# Reading a minibinder interface on a Paramecium autophagy-related protein

The surface this binder covers centers on an exposed β-strand of the target, an autophagy-related protein from Paramecium. Helices flank the strand, offering hydrophobic patches edged with charged side chains.

Target sequence: MCDNLKISDNFIEKYPDRVPILLQISVRSRLQFQDGTKIKKYLMSKSDHFYHFLQIIRETLHIQQQESLYLFINNSGLVKAESQVDEVYNKFKSPDGFLRIQLTEYPSFGQ

The 66-residue starting binder: GPLSEDDVWIQQAKDGDVFYFVRVEGIIVIFSSMDDALNFIRVVPGVTEEDVQIFKEKYERELRAL

Co-folded model of the target and the binder:
């Protein structure tokens, strides 16, 4: 019954200054959200930067500052903290309208 | 209503910045100001002004607990 419906057209049209992000914690990661899931959907301001997103995710997952956390986009590699959300979204959004980002505590092997 | 108190919260980053959160239909919306978050909540279908006051009080309570 539960499916991953697109964000309602009403919300996207109502808030054109935001971008939808689907964050997936890697299946190999020991991390999970408090509810035990590995997927969350976010709407972020276009003018924001990924260092704020990383801060938010660290606090959400209770990750200490000295522990490494990496965001990846499948075909482009690591998402840089200083990147603007809008620029990354326009370049790498999926056909369903989400920017799909993988999260892991591992530096990845480039695959 | 369409939102419960569990759908509204804040987080403070290490640099002191406070972020305001609203979850609607499984989507988490992030704001850098309480007013922007409350204005968003106000236009969610089915939310009353009484609901908005409840959520405002939750944000204020969490800010005091920081």
């Amino acid at each position: 019954m539960c499916d991953n419906l697109k964000i309602s057209d009403n919300f996207i049209e109502k808030y054109p200054d935001r971008v939808p992000i689907l964050l997936q914690i890697s299946v190999r990661s020991r991390l999970q959200f408090q509810d035990g899931t590995k997927i969350k959907k976010y709407l972020m301001s276009k003018s924001d930067h990924f260092y704020h997103f990383l801060q938010i995710i660290r606090e959400t997952l209770h990750i200490q500052q000295q522990e490494s956390l990496y965001l990846f986009i499948n075909n482009s590699g690591l998402v840089k903290a200083e990147s603007q959300v809008d620029e990354v979204y326009n370049k790498f959004k999926s056909p369903d309208g989400f920017l799909r980002i993988q999260l892991t505590e591992y530096p990845s092997f480039g695959q | 209503g369409p939102l419960s108190e569990d759908d509204v919260w804040i987080q403070q980053a290490k640099d002191g910045d406070v972020f305001y959160f609203v979850r609607v239909e499984g989507i988490i919306v992030i704001f850098s100001s309480m007013d922007d978050a409350l204005n968003f909540i106000r236009v969610v279908p089915g939310v009353t002004e009484e609901d908005v006051q409840i959520f405002k009080e939750k944000y204020e309570r969490e800010l005091r607990a920081l």

The binder's third strand, positions 27 to 31, pairs with the backbone of target K41 and L43. On one side, binder F19 and F21 rest on target I56; on the other, binder F40 meets target F11 and Y15.

Every structure and binding outcome here is predicted, not measured. Each variant is made from, and compared with, the best design so far, called the reference.

## 1. V to D at position 29

Is there any binding penalty from V to D at position 29? Yes, a large one is predicted. In the reference, this third-strand valine lies against target R18 and L43, but the variant cannot be placed on the target with confidence. Aspartate might seem a natural partner for arginine, yet burying its charge beside leucine probably costs too much, and it is a poor strand former. Valine stays.

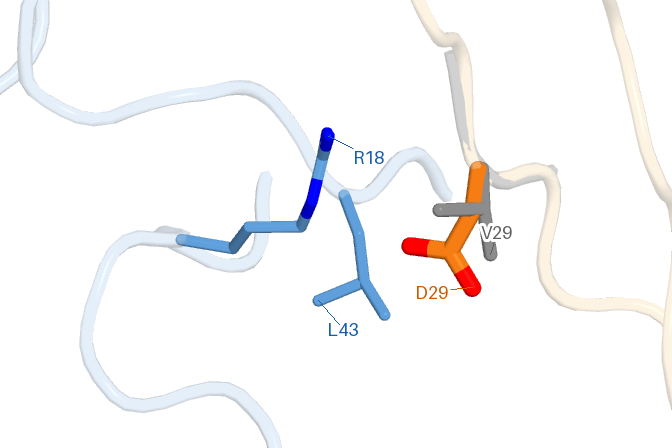
V to D at position 29, laid onto the earlier pose, with the old side chain gray, the new one orange, and target R18 and L43 blue. Each close-up shows one of several predicted models, with close polar atoms joined by dashes; only those that persist from model to model count as bonds in the text.

## 2. F to V at position 40

What does F to V at position 40 do to binding strength? Predicted strength is about the same. From the binder's helix, phenylalanine reaches target F11 and Y15, while valine reaches only Y15. The F11 contact from this position therefore looks dispensable. With nothing gained, the reference keeps phenylalanine.

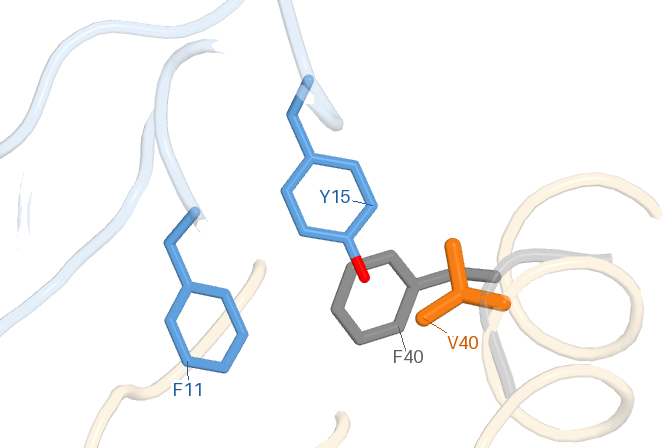
F to V at position 40, beside target F11 and Y15.

## 3. V to F at position 29, V to W at position 43

Where does a variant with V to F at position 29 and V to W at position 43 stand? Far behind the reference in predicted binding, so neither is kept. Binder V29 sits against target R18 and L43, and V43, on the binder's helix, grazes target K14 and Y15. With both enlarged, no reliable pose emerges. Crowding at the paired strand is plausible, though this variant cannot separate the mutations.

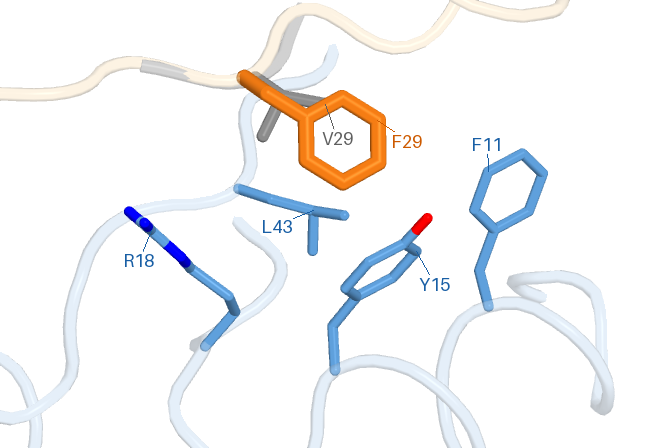
V to F at position 29, among target F11, Y15, R18 and L43.

## 4. F to L at position 19, V to W at position 43

Should F to L at position 19 and V to W at position 43 go into affinity maturation? They are optional, since predicted binding hardly moves, and the reference stays. On the second strand, leucine keeps phenylalanine's contact with target I56 but loses H52, while tryptophan settles against target K14. Contacts with target Q55 and Q65 also disappear, as does binder I30's backbone bond to target L43. Tolerance of tryptophan here suggests that position 29 is the trouble in the previous variant.

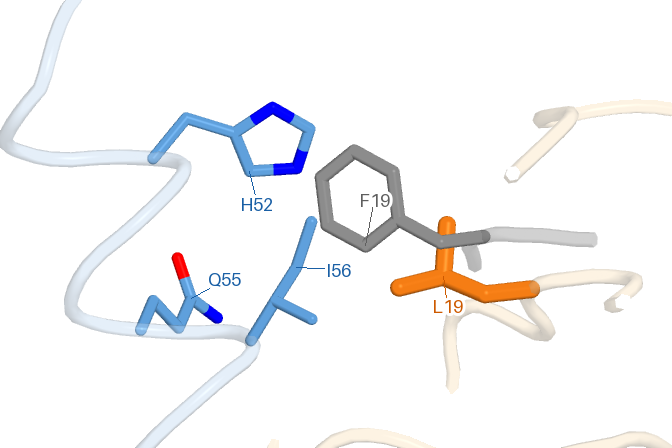
F to L at position 19, near target H52, Q55 and I56.

## 5. I to W at position 30

Would the binder lose its grip with I to W at position 30? No, its predicted grip stays about the same, but the pose changes. Isoleucine nestles against target Y42 and I56 while its backbone bonds to R18 and L43. Tryptophan instead meets target Y70, L71, F72, G77 and F109, and hydrogen-bonds to the G77 backbone. This gives no evidence that the large ring fits the original site. Isoleucine stays.

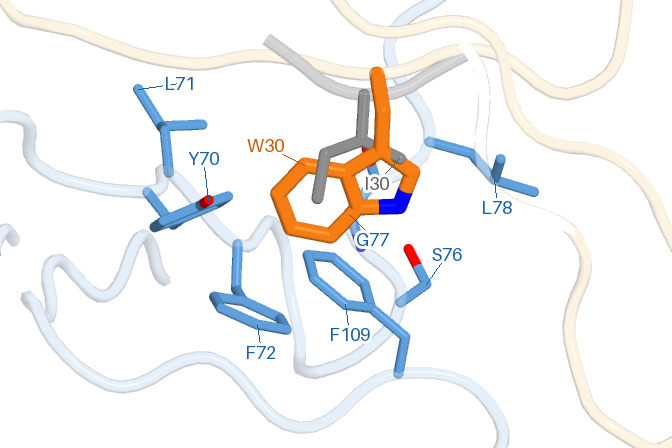
I to W at position 30, with the old binder laid onto the new pose near target Y70, L71, F72, G77 and F109.

## 6. I to P at position 28, F to Y at position 40

Do I to P at position 28 and F to Y at position 40 carry a binding penalty? Yes, a heavy predicted one, and both are dropped. Binder I28 makes backbone bonds with target K41 and L43, and F40 touches target F11 and Y15; the variant has no dependable pose. Proline lacks the amide hydrogen used in strand pairing, making it the likelier culprit, although the tyrosine may contribute.

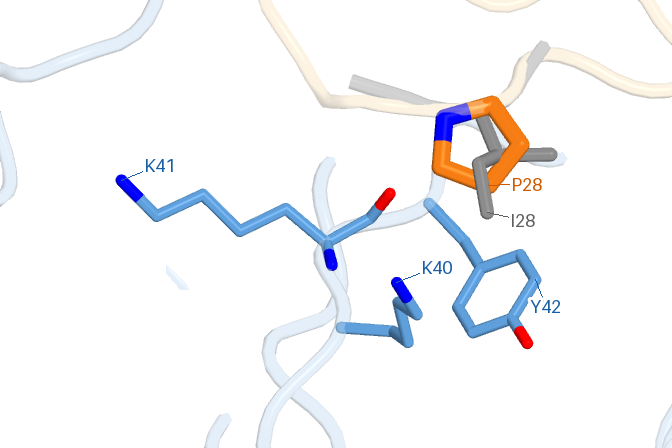
I to P at position 28, laid onto the earlier pose beside target K40, K41 and Y42.

## 7. F to Y at position 19, I to T at position 28

How do F to Y at position 19 and I to T at position 28 affect binding strength? Predicted strength falls sharply, so the reference holds. Binder F19 lies on target H52 and I56, and binder I28 on target Y42, whereas the variant finds no convincing placement. Each mutation introduces a hydroxyl that may lack a partner, but the blame cannot be divided.

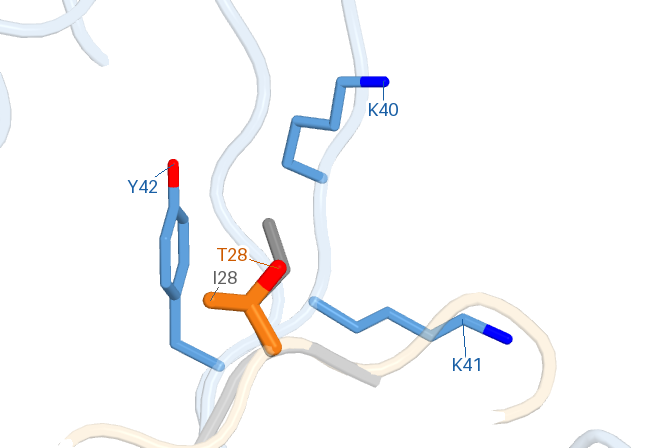
I to T at position 28, alongside target K40, K41 and Y42.

## 8. S to R at position 32

Where does S to R at position 32 place the binder? Far ahead of the reference in predicted binding. Serine, in the loop after the third strand, has no consistent target contact; arginine just brushes target D48 and H52. Attraction to the negative D48 may help, though such light contact does not explain so large a gain. This variant becomes the reference.

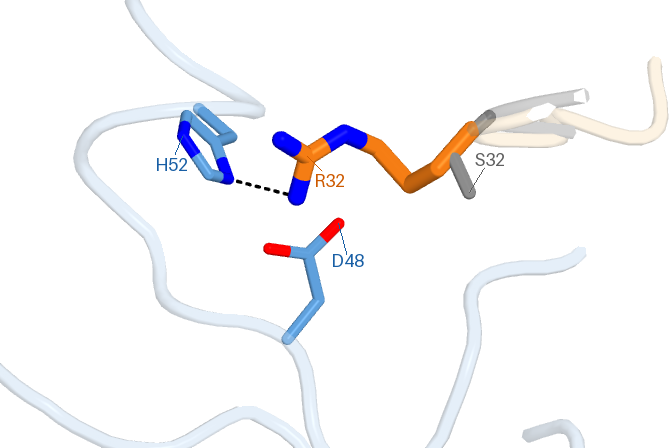
S to R at position 32, near target D48 and H52.

## 9. K to D at position 14, V to I at position 29

Do K to D at position 14 and V to I at position 29 belong in affinity maturation? They are optional: modelled binding is about level, and neither is carried forward. In the binder's loop, position 14 trades contact with target Q65 for packing and a backbone hydrogen bond with Q55. Isoleucine at 29 keeps target L43 but loses R18. Being β-branched and hydrophobic like valine, it may suit the strand in a way that aspartate and phenylalanine do not.

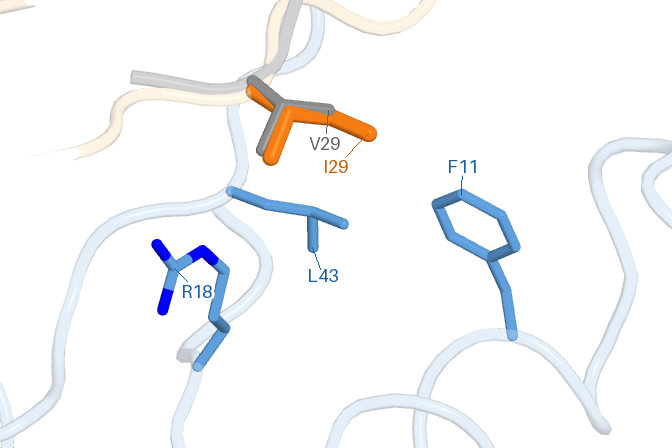
V to I at position 29, with target F11, R18 and L43.

## 10. R to H at position 32

Would R to H at position 32 loosen the binder's grip? Yes, the predicted grip loosens greatly. Where arginine only skims target D48 and H52, histidine packs against both and hydrogen-bonds to D48. Closer contact, then, need not mean a better design. Histidine is mostly neutral, so the lost positive charge is a reasonable suspect. Arginine stays.

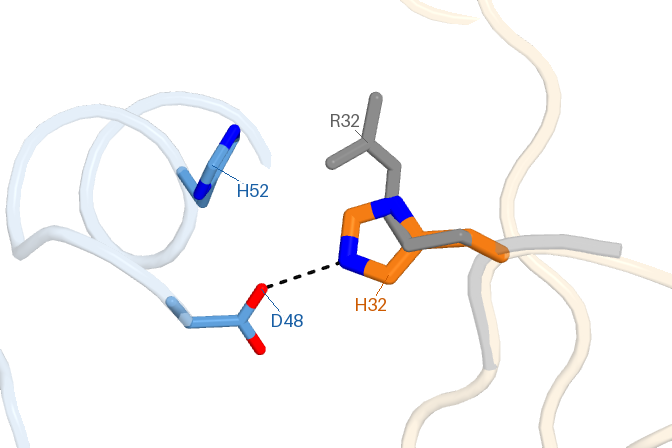
R to H at position 32, beside target D48 and H52.

## 11. F to K at position 31

Is there a binding cost to F to K at position 31? Yes, a steep one is predicted. Phenylalanine ends the third strand against target R18, and with lysine the complex has no trustworthy pose. Setting one positive charge beside another probably causes repulsion. The reference is unchanged.

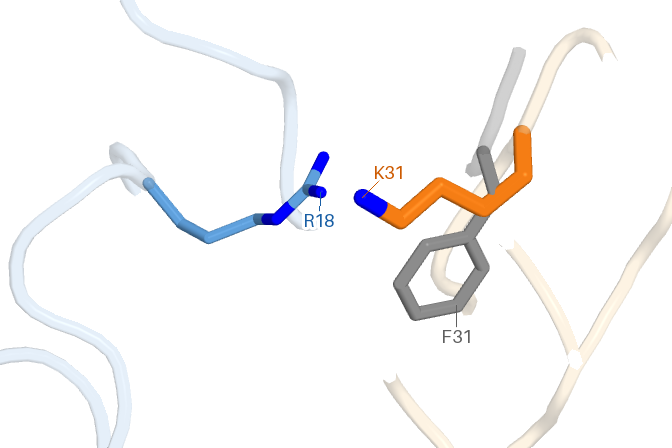
F to K at position 31, next to target R18.

## 12. F to V at position 21

What is the impact of F to V at position 21? Computed binding strength drops a long way. Phenylalanine reaches from the second strand to target I56, while valine makes no lasting target contact and seems simply too short. A new hydrogen bond between binder Q11 and target E59 does not compensate, and phenylalanine is retained.

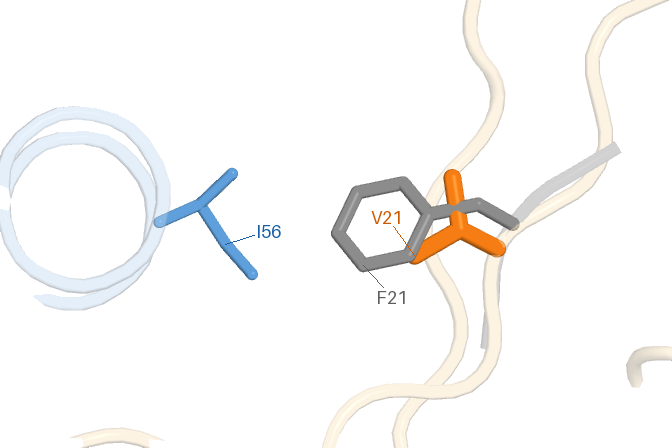
F to V at position 21, with target I56.

## 13. F to K at position 21, F to V at position 40

How does a variant with F to K at position 21 and F to V at position 40 compare with the reference? It falls far behind in predicted binding and is set aside. The two rings contact target I56 and Y15, respectively; without them, the binder's placement is uncertain. Valine at 40 is tolerated alone in the starting design, so suspicion falls on lysine, which brings charge to a hydrophobic contact.

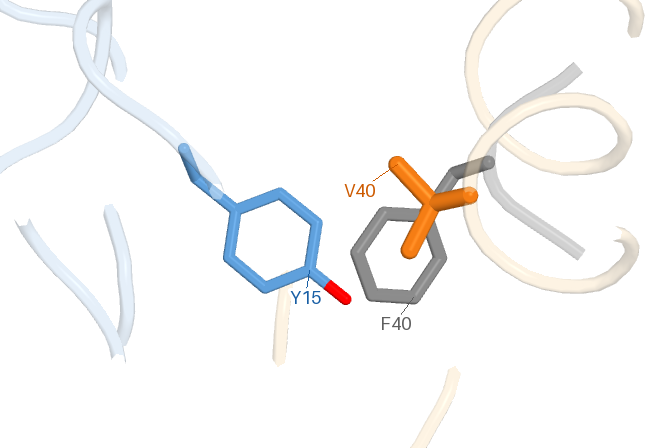
F to V at position 40, near target Y15.

## 14. A to D at position 13

Should A to D at position 13 enter affinity maturation? No, it is predicted to undermine binding badly. Both residues, on the first strand, lie against target Q55, and the variant even adds a hydrogen bond from binder D15 to target Y51. The contacts do not explain the loss. Alanine stays.

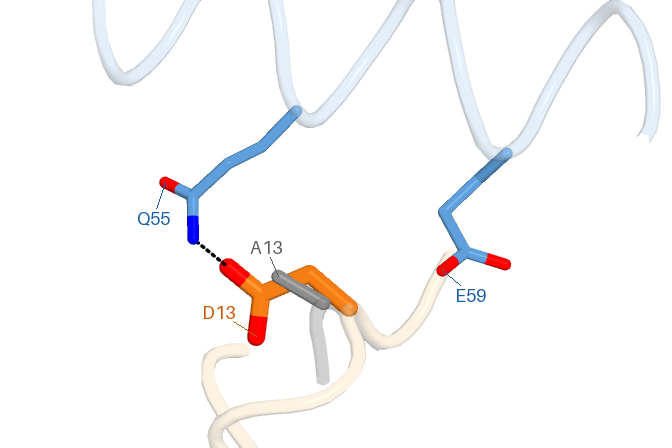
A to D at position 13, near target Q55 and E59.

## 15. D to S at position 15, R to F at position 32

Would the grip slacken with D to S at position 15 and R to F at position 32? Yes, it is expected to slacken greatly, so neither is adopted. Serine turns a glancing loop contact with target Q55 into a hydrogen bond, and phenylalanine lies more fully against target D48 and H52 than arginine does. The effects cannot be separated, but the result echoes histidine: extra packing at 32 apparently cannot replace positive charge.

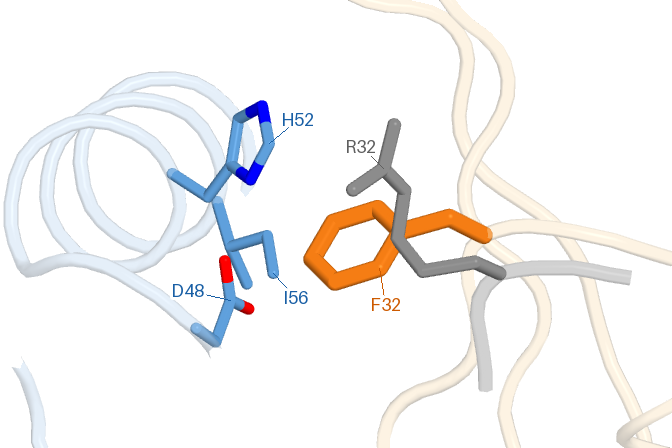
R to F at position 32, with target D48, H52 and I56.

## 16. D to T at position 17, I to D at position 28

Is there any penalty from D to T at position 17 and I to D at position 28? None; the pair brings a predicted binding bonus. Aspartate at 28 preserves the backbone bonds to target K41 and L43 and the contact with Y42, and adds a salt bridge to target K40. Binder R23 also comes near that lysine, a possible repulsion. On the second strand, position 17 grazes target H52 before and after, and now Q55 too. The salt bridge is an appealing explanation, but neither mutation is tested alone. Both enter the new reference.

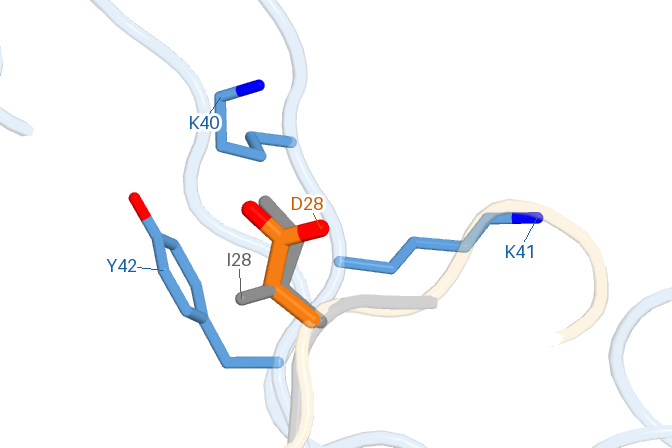
I to D at position 28, beside target K40, K41 and Y42.

## 17. D to H at position 28

What happens to binding strength with D to H at position 28? It is predicted to decrease sharply. Histidine maintains the strand pairing and touches target K40 and Y42, but the salt bridge is gone, as is binder V29's contact with target R18. This supports a role for negative charge opposite target K40, and aspartate stays.

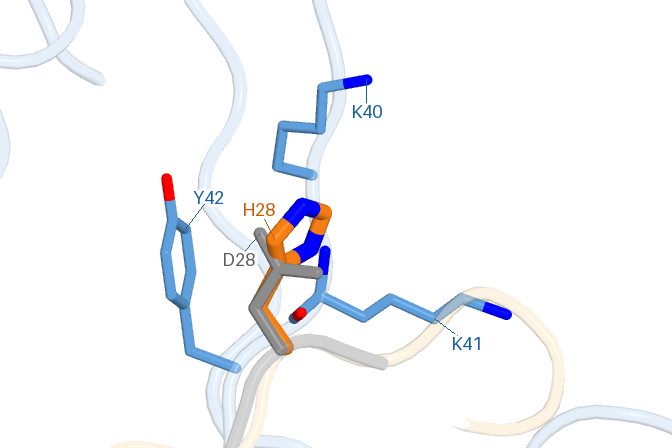
D to H at position 28, with target K40, K41 and Y42.

## 18. F to V at position 31

Where does F to V at position 31 leave the binder? Ahead of the reference in predicted binding, so it is kept. Valine scarcely reaches target R18, on which phenylalanine rests, but contacts appear elsewhere: binder V24 with target F11, binder I30 with target F53, and binder F40 with target L43. A smaller, strand-favoring residue may let the binder seat more closely, without the charge that lysine brings.

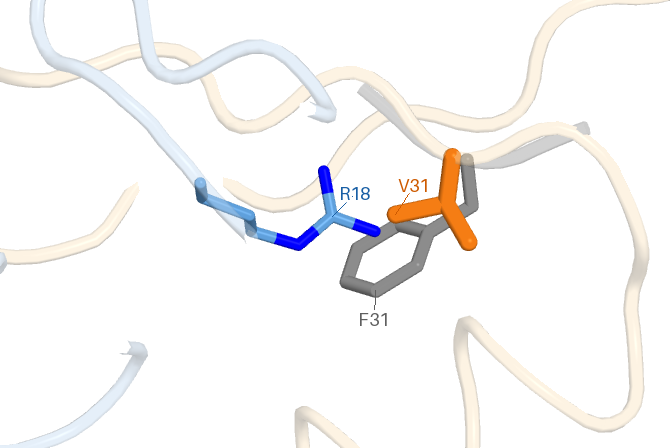
F to V at position 31, beside target R18.

## What this target wants from a binder

The best design overall carries D to T at position 17, I to D at position 28, F to V at position 31 and S to R at position 32. Its predicted binding is far better than the start's, and its interface is modelled with confidence.

Final sequence: GPLSEDDVWIQQAKDGTVFYFVRVEGIDVIVRSMDDALNFIRVVPGVTEEDVQIFKEKYERELRAL

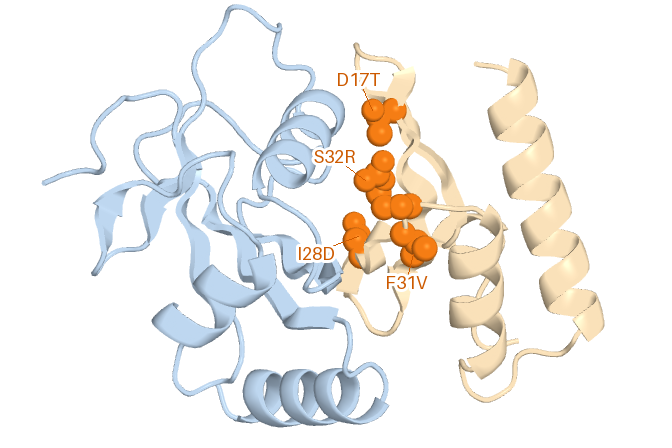
The final complex, with the target pale blue, the binder pale orange, and side chains that differ from the start as orange spheres.

The predictions favor a binder strand that pairs with target K41 and L43 through positions 28 and 30. Along it, they favor aspartate at 28 facing target K40, valine or isoleucine at 29 against target L43, and a small, uncharged valine at 31. Isoleucine at 30 sits among target Y42, M44, F53 and I56.

Beyond the strand, they favor phenylalanine at 21 to reach target I56, and arginine at 32, which in the final model hydrogen-bonds to target H52. Binder positions 19 and 40 supply hydrophobic contacts but appear to tolerate smaller side chains.

The predictions argue against aspartate at 13 or 29, lysine at 31, a short or charged residue at 21, and giving up the charges at 28 and 32. On the weaker evidence of paired mutations, they also disfavor proline at 28 and a bulky ring at 29, both of which probably disturb the strand pairing at the center of the interface.